# Antibody edits at a helical face of non-specific lipid-transfer protein 2

The target is non-specific lipid-transfer protein 2 from Pentapetalae, a member of a family of small, disulfide-rich plant proteins. Its site is a helical surface formed by two separate stretches of sequence. Every structure here is modelled and every effect on binding is predicted, not measured.

Target sequence: VTCSPVQLSPCLGPINSGAPSPTTCCQKLREQRPCLCGYLKNPSLRQYVNSPNARKLASNCGVPVPQC

Starting antibody Fv: VH: QVQLVQSGAEVKKPGASVKVSCKASGYTFTKYAISWVRQAPGQGIEWMGWILPLVDYANYAQKVQGRVTMTTDRSTSTAYMDLRSLRSDDTAVYYCAREQLGFLAEPGEEDQPIVWGQGTTVTVSS VL: DVVMTQSPLSLPVTLGQPASISCRSSQSLSDSYGDANLNWFQQRPGQSPRRLIYKVSNRDSGVPDRFSGSGSGTDFTLKISRVEAEDVGFYYCMQKLGFTATFGGGTKVEIK

The predicted pose of the binder on its target:
């Protein structure tokens, strides 16, 4: 898989506001799963991907959150 | 080379709506966000929101939530800001700006220049 | 919402002298690693805003080195080491915490 944060753009609504997760968001989150530890370590991204809404999103999409 | 060209000045009455256009050129329209700000005469800058054309997701400032709609037309590389139920305190110069959201930036891209439109004066008067 | 408070509101300066503008936020802008997304903008009379400084202390391309930014947490400062005639105008701080932005009220810099 090619790791790129822009691939998670369909998840902006759920991450920003807690809105319902579109199917495309969950699909991209599953595809990008091998990349998530890298995103969590990135200073520019971590406030977005390590938040209550992001954790809720992962749960709603059934995507296990990796331990980094 | 990157340019944002806005529609012309508008004079409106209270209760009307205004739709300001912002035509982008010189870059890949879907790669960046379009932000909108306004500035009332003699006042500071107020952020109104942004839209990401890639996924048609818009995020609005709370003060204008419910009265503003931001949209894009990817086929013409144009962003629109539609403000409804106008009041006299909506009189301002409205600016669009291309900027990179930190969430979407690759490493080293966060410092990309912000490119501004020329501004659109909207006057709301009885 | 994060409130950004600038001081002074008006700053008359003498050409060639330093100027300093303060910006305070209602909550810390720092992440857990100390990075903050605090920006400074200049608006010359009749012009669109121009970003001078991003992420507290980084100068945008083409911005003269007499402009510098500093600060952390809730307190931030823009300094002009030697004010020139072209520096007249309004200066705004702006924070981007998460997906929203808030501008400070602005500081008018003018030659006395």
């Amino acid at each position: 898989v090619t790791c790129s944060p822009v691939q998670l753009s369909p998840c902006l609504g759920p991450i920003n506001s807690g809105a319902p997760s579109p199917t495309t968001c969950c699909q991209k989150l599953r595809e990008q799963r091998p990349c998530l530890c890298g995103y969590l370590k990135n200073p520019s991204l971590r406030q977005y991907v390590n938040s209550p809404n992001a954790r809720k999103l992962a749960s709603n999409c059934g995507v296990p959150v990796p331990q980094c | 080379q990157v340019q944002l060209v806005q529609s012309g000045a508008e004079v409106k009455k209270p209760g009307a709506s205004v739709k300001v256009s912002c035509k982008a050129s010189g870059y890949t329209f879907t790669k960046y966000a379009i932000s909108w700000v306004r500035q009332a005469p003699g006042q500071g800058i107020e952020w109104m929101g942004w839209i990401l054309p890639l996924v048609d997701y818009a995020n609005y400032a709370q003060k204008v939530q419910g009265r503003v709609t931001m949209t894009t037309d990817r086929s013409t590389s144009t962003a629109y800001m539609d403000l409804r139920s106008l009041r006299s305190d909506d009189t301002a110069v409205y600016y669009c700006a291309r900027e990179q959201l930190g969430f979407l930036a690759e490493p080293g891209e966060e410092d990309q220049p912000i490119v501004w439109g020329q501004g659109t004066t909207v006057t709301v008067s009885s | 919402d994060v409130v950004m408070t600038q001081s002074p509101l008006s700053l008359p300066v003498t050409l060639g002298q330093p100027a300093s503008i303060s910006c305070r936020s209602s909550q810390s802008l720092s992440d857990s690693y100390g990075d903050a997304n605090l920006n400074w903008f200049q608006q010359r009379p009749g012009q669109s805003p121009r970003r001078l400084i991003y992420k507290v202390s980084n100068r945008d391309s083409g911005v003269p080195d007499r402009f510098s930014g500093s600060g952390s947490g809730t307190d931030f400062t823009l300094k002009i080491s030697r004010v020139e005639a072209e520096d007249v105008g309004f200066y705004y701080c702006m924070q981007k915490l998460g997906f929203t932005a808030t501008f400070g009220g602005g500081t008018k810099v003018e030659i006395k």

Numbering runs sequentially along each chain, without an antibody numbering scheme. In the starting model, heavy-chain Phe103 and light-chain Phe99 both meet target Leu12 and Tyr48. Heavy-chain Tyr57 and Asn59 hydrogen-bond to target Asn16, and light-chain Asp31 forms a salt bridge with target Arg46. Each variant is built on, and compared with, the best design so far, called the incumbent.

## Heavy-chain Leu54→Arg

Leu54, in CDR-H2, only grazes target Val6 and Ser9. The Leu54→Arg variant is predicted to bind the target better and becomes the incumbent.

Arg54 rests against Val6, and heavy-chain Phe103 gains target Pro5, Val6 and Ser9, although light-chain Gly98 loses its backbone hydrogen bond to target Tyr48. No salt bridge appears, so the benefit may come from arginine's long aliphatic stem and the reseated Phe103.

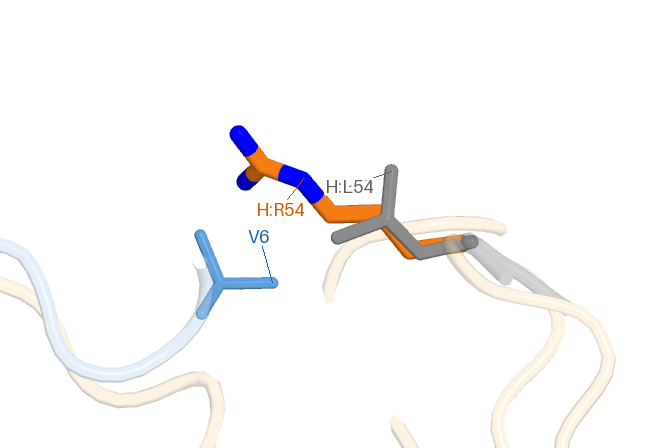
Heavy-chain Leu54→Arg beside target Val6, with the old binder laid onto the new pose; in close-ups the old side chain is gray, the new one orange and target residues blue. Throughout, dashed lines are the polar contacts of just the one model drawn; some don't hold up in repeat predictions, and the text doesn't count them.

## Light-chain Thr100→Pro

Thr100, in CDR-L3, makes no persistent target contact. Variant Thr100→Pro has far lower predicted affinity than the incumbent and is discarded.

The model cannot place it reliably. Proline restricts the backbone and removes an amide hydrogen, which could distort the loop carrying the neighbouring contact residues Gly98 and Phe99.

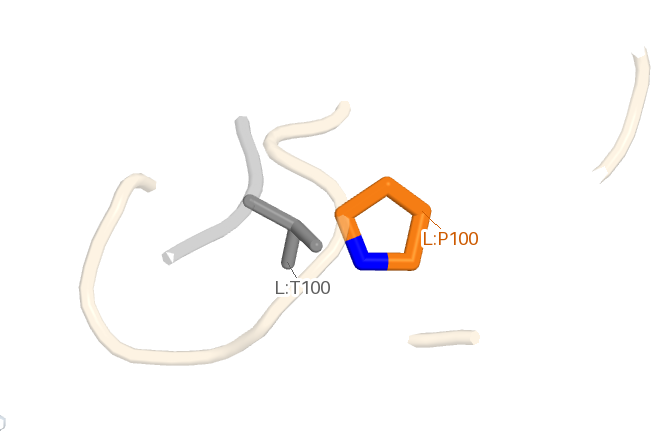
Light-chain Thr100→Pro laid onto the earlier pose, with no target residue near enough to draw.

## Heavy-chain Gln100→Ser

Gln100, in CDR-H3, has no lasting contact with the target. For the Gln100→Ser variant, predicted affinity holds steady, and the incumbent stays.

Serine also stays clear of the target. Heavy-chain Phe103 trades target Pro5, Val6 and Ser9 for Ile15, apparently at little net cost.

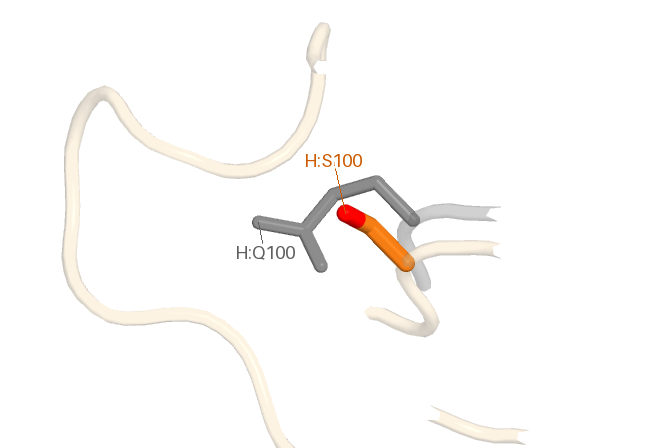
Heavy-chain Gln100→Ser, with no target residue within drawing range.

## Heavy-chain Gln100→Ser, Leu101→Lys and Gly102→Pro; light-chain Ser30→Leu

Heavy-chain Leu101 brushes target Tyr48, and Gly102 lightly touches target Ser44 and Leu45. Gln100 and light-chain Ser30 make no steady contact. Following these edits, predicted binding is sharply reduced, and the set is dropped.

No dependable pose emerges. Ser100 is tolerated alone, which suggests the trouble lies among the other edits or in their combination, but the variant cannot separate them.

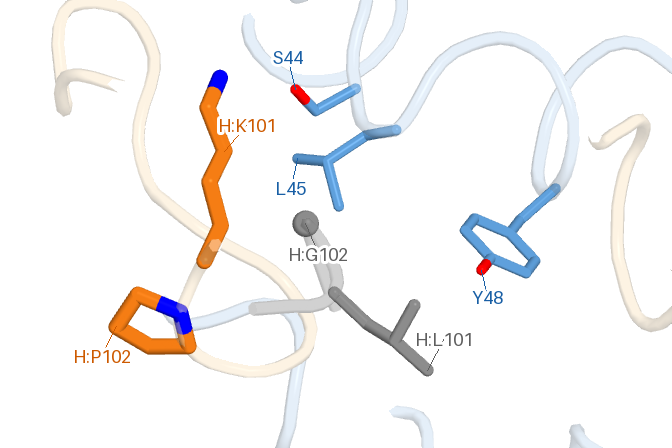
Heavy-chain Leu101→Lys and Gly102→Pro laid onto the earlier pose, near target Ser44, Leu45 and Tyr48.

## Heavy-chain Tyr57→Gln

Tyr57, in CDR-H2, covers target Leu12 and Gly13 and hydrogen-bonds to Asn16. The Tyr57→Gln variant is predicted to bind much worse and is not kept.

Its placement is uncertain. Glutamine can still form hydrogen bonds, so the likelier loss is the flat ring, which suits the helix surface left open by a glycine.

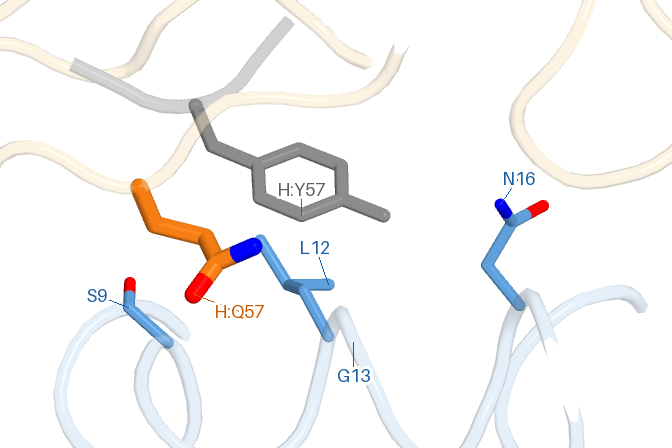
Heavy-chain Tyr57→Gln with target Ser9, Leu12, Gly13 and Asn16.

## Heavy-chain Phe103→Arg

Phe103, in CDR-H3, lies against target Pro5, Val6, Leu8, Ser9 and Leu12. Variant Phe103→Arg has far lower computed affinity, leaving the incumbent in place.

The model finds no convincing docking. This patch is mostly nonpolar and offers no acidic partner, so burying a charge there is probably costly.

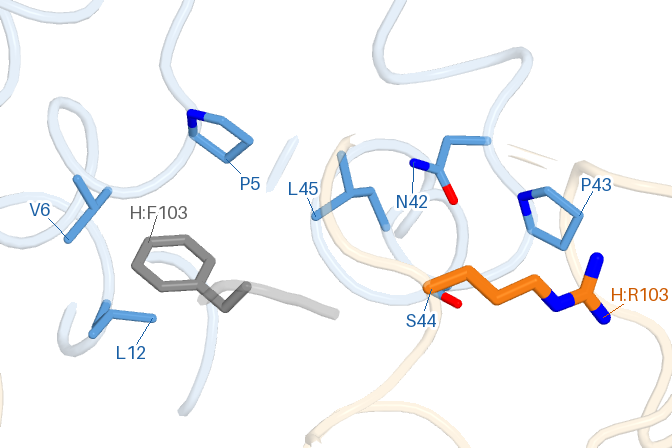
Heavy-chain Phe103→Arg laid onto the earlier pose, among target Pro5, Val6, Leu12 and Asn42 through Leu45.

## Light-chain Leu97→Gln

Leu97, in CDR-L3, skims target Gln47. For the Leu97→Gln variant, predicted affinity is about unchanged, and the edit is not carried forward.

Gln97 makes the same marginal contact, while light-chain Gly98 regains its backbone hydrogen bond to target Tyr48. This peripheral position seems to accept either side chain.

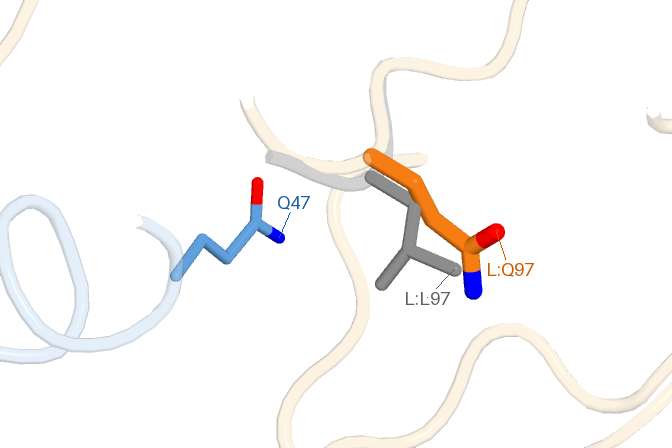
Light-chain Leu97→Gln beside target Gln47.

## Heavy-chain Leu101→Phe

Leu101 only just reaches target Tyr48. Following Leu101→Phe, predicted binding is enhanced, and this variant becomes the incumbent.

Phe101 contacts both Leu12 and Tyr48, so the larger ring plausibly fills space between the site's two stretches. Heavy-chain Phe103 gives up packing with target Val6 and Ser9 but gains a backbone-to-backbone hydrogen bond with Val6.

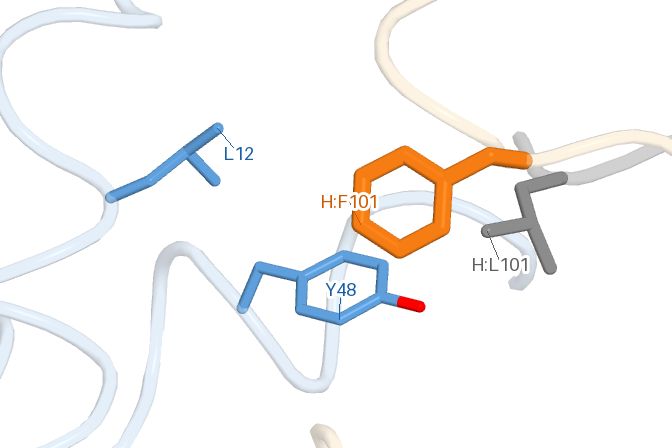
Heavy-chain Leu101→Phe with target Leu12 and Tyr48.

## Heavy-chain Leu52→Ile, Asn59→Tyr and Phe103→Val; light-chain Asp35→Arg

Heavy-chain Leu52 grazes target Leu12, Asn59 hydrogen-bonds to target Asn16, and Phe103 spans target Pro5, Leu8, Leu12 and Tyr48. Light-chain Asp35 touches target Pro43 and pairs with Arg46. The combined variant is predicted to bind far worse and is discarded.

It has no trustworthy pose. A smaller side chain at 103, a bulkier one at 59 and a positive charge facing Arg46 are all plausible causes, and none is isolated.

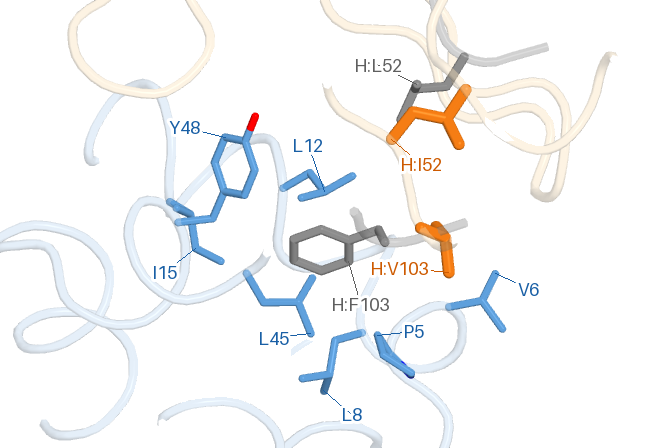
Heavy-chain Phe103→Val and Leu52→Ile with target Pro5, Val6, Leu8, Leu12, Ile15, Leu45 and Tyr48.

## Light-chain Asp31→Arg

Asp31, in CDR-L1, sits against target Arg46 and forms a salt bridge with it. Variant Asp31→Arg has much lower predicted affinity and is set aside.

The complex cannot be modelled with confidence. The charge reversal probably turns attraction to Arg46 into repulsion.

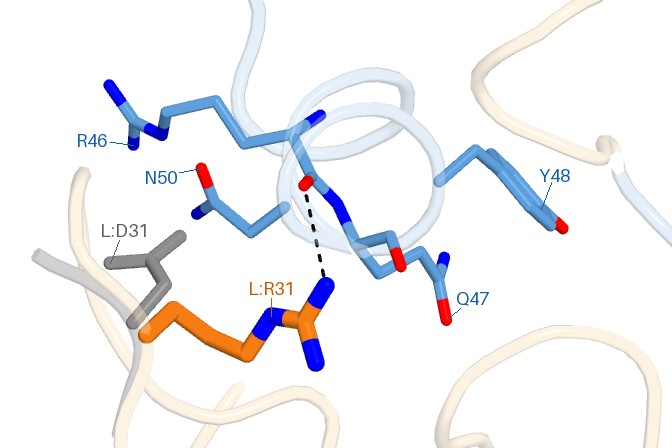
Light-chain Asp31→Arg near target Arg46, Gln47, Tyr48 and Asn50.

## Heavy-chain Gly102→Pro

Gly102 makes only glancing contact with target Ser44 and Leu45. For the Gly102→Pro variant, predicted affinity improves, making it the incumbent.

Pro102 nestles against Ser44, Leu45 and Tyr48, and heavy-chain Phe103 also reaches Leu45. Light-chain Asp31 and Asp35 lose packing with target Arg46 and Pro43, respectively. Proline likely adds nonpolar surface and steadies the loop. The earlier set containing it had lysine at 101 and other edits, so that result evidently did not rule proline out.

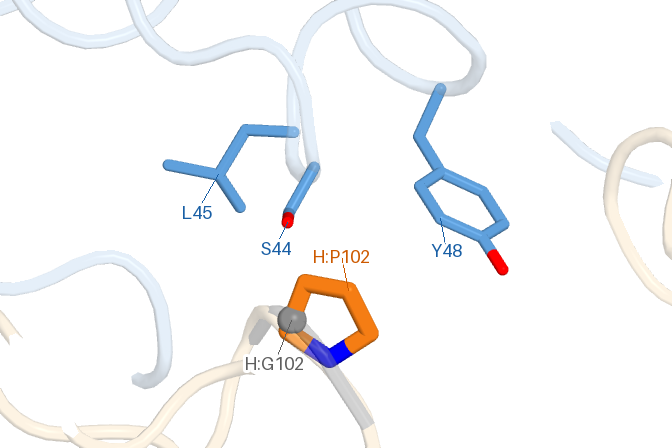
Heavy-chain Gly102→Pro with target Ser44, Leu45 and Tyr48.

## Heavy-chain Phe101→His

Phe101 bridges target Leu12 and Tyr48. Following Phe101→His, predicted binding is greatly reduced, and the incumbent stands.

His101 holds no stable contact. Heavy-chain Pro102 loses target Ser44 and Leu45, and Phe103 loses its hydrogen bond with target Val6, although heavy-chain Trp50 now meets Tyr48. In this background, the smaller, more polar ring seems unable to keep the loop seated.

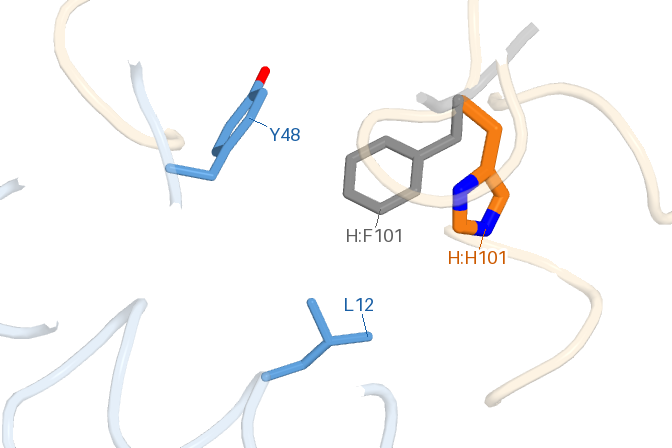
Heavy-chain Phe101→His with target Leu12 and Tyr48.

## Heavy-chain Phe101→His, Asp111→Glu and Pro113→Asp; light-chain Asn37→Asp

Heavy-chain Phe101 contacts target Leu12 and Tyr48, Asp111 grazes target Ser44, and Pro113 has no steady contact. Light-chain Asn37 brushes target Gln47. This variant is predicted to bind better and becomes the incumbent, with all its edits retained.

Here His101 both leans on Tyr48 and hydrogen-bonds to it. Glu111 and Asp113 make no lasting target contact, and Asp37 only skims Ser44 and Gln47. Light-chain Asp35 regains target Pro43, while heavy-chain Glu110 loses target Asn42 and Ser44.

Since histidine alone fares badly, its value depends on at least one accompanying edit. These may reshape CDR-H3 so that the ring reaches Tyr48, but the contacts do not show which matters.

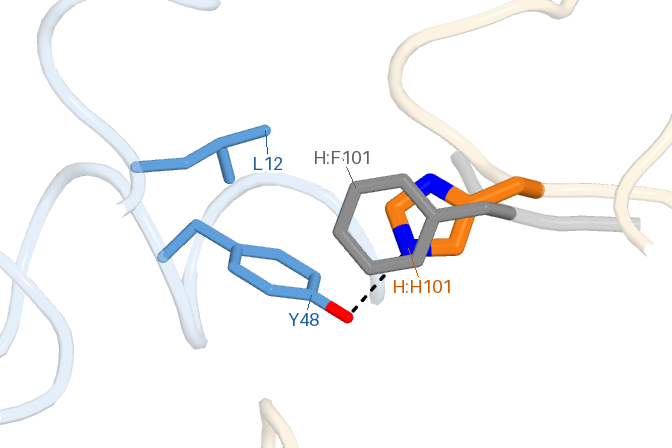
Heavy-chain Phe101→His, from the combined variant, with target Leu12 and Tyr48.

## Heavy-chain Pro102→Ala and Phe103→Ile; light-chain Asp35→Ser and Phe99→Leu

Heavy-chain Pro102 and Phe103 together cover the target's nonpolar centre, including Leu45 and Tyr48. Light-chain Asp35 pairs with target Arg46, and Phe99 meets target Leu12, Ile15, Asn16 and Tyr48. The variant has far lower predicted affinity and is dropped.

Ala102 loses Tyr48, and Ile103 loses Leu8, Ser9, Leu45 and Tyr48 while adding packing with Val6. Ser35 forfeits the salt bridge, and Leu99 no longer reaches Leu12 or Ile15. Smaller side chains appear to underfill the site, though no single edit can be blamed.

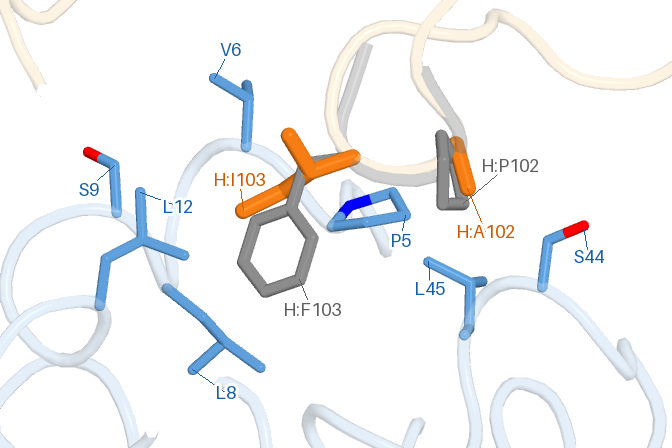
Heavy-chain Phe103→Ile and Pro102→Ala with target Pro5, Val6, Leu8, Ser9, Leu12, Ser44 and Leu45.

## Heavy-chain Asn59→Leu and Pro102→Arg; light-chain Tyr33→Pro and Leu97→Lys

Heavy-chain Asn59 hydrogen-bonds to target Asn16, and Pro102 contacts target Ser44, Leu45 and Tyr48. Light-chain Tyr33 rests against target Arg46, and Leu97 grazes target Gln47. For this variant, predicted affinity declines steeply, and the incumbent stays.

The pose shifts. Arg102 contacts and hydrogen-bonds to Tyr48 but leaves Ser44 and Leu45, and Pro33 releases Arg46. Leu59 and Lys97 make only faint contacts. Neither Leu59 nor heavy-chain Tyr57 hydrogen-bonds to Asn16. New packing along the first helix apparently cannot offset these combined losses.

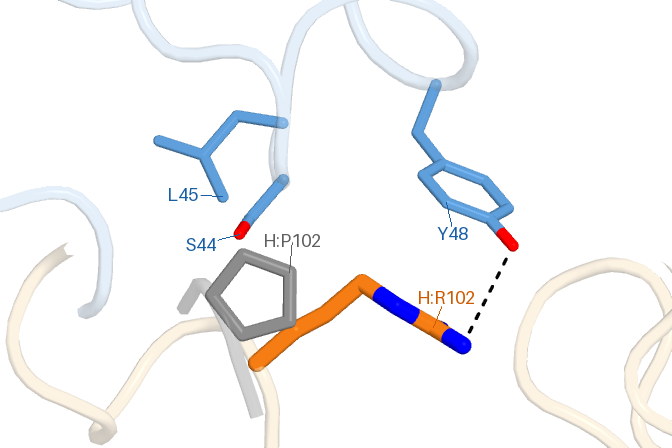
Heavy-chain Pro102→Arg with target Ser44, Leu45 and Tyr48.

## The overall best design

The best design carries heavy-chain Arg54, His101, Pro102, Glu111 and Asp113, with light-chain Asp37. It is predicted to bind far better than the start, and its interface is modelled with confidence.

Final sequence: VH: QVQLVQSGAEVKKPGASVKVSCKASGYTFTKYAISWVRQAPGQGIEWMGWILPRVDYANYAQKVQGRVTMTTDRSTSTAYMDLRSLRSDDTAVYYCAREQHPFLAEPGEEEQDIVWGQGTTVTVSS VL: DVVMTQSPLSLPVTLGQPASISCRSSQSLSDSYGDADLNWFQQRPGQSPRRLIYKVSNRDSGVPDRFSGSGSGTDFTLKISRVEAEDVGFYYCMQKLGFTATFGGGTKVEIK

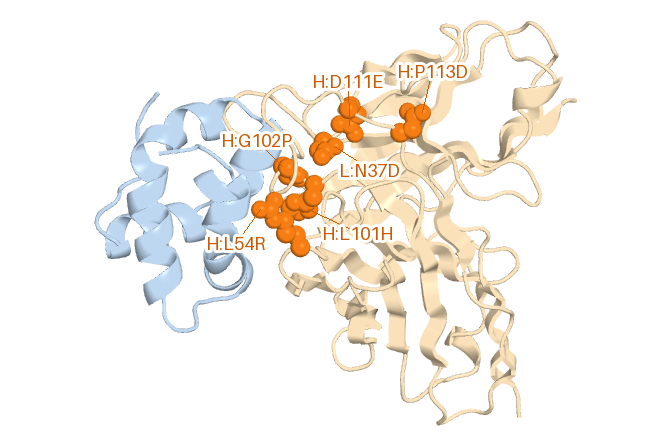
The final complex, with the target pale blue, the binder pale orange and side chains that differ from the start shown as orange spheres.

## What the predictions favor

The predictions favor close packing over target Leu12, Leu45 and Tyr48. Heavy-chain Phe103 and light-chain Phe99 supply large aromatic surfaces, and heavy-chain Pro102 adds a compact, rigid one. Heavy-chain position 101 suits a ring against Tyr48: phenylalanine, or histidine only with its accompanying edits.

Around this centre, they favor heavy-chain Arg54 against target Val6, Tyr57 over target Gly13, and hydrogen bonds from Tyr57 and Asn59 to target Asn16. Target Arg46 calls for acidic partners, here light-chain Asp31 and Asp35, with Tyr33 alongside.

They disfavor arginine at heavy-chain 103 or light-chain 31, loss of the ring at heavy-chain 57, proline at light-chain 100, and shrinking several contact side chains together.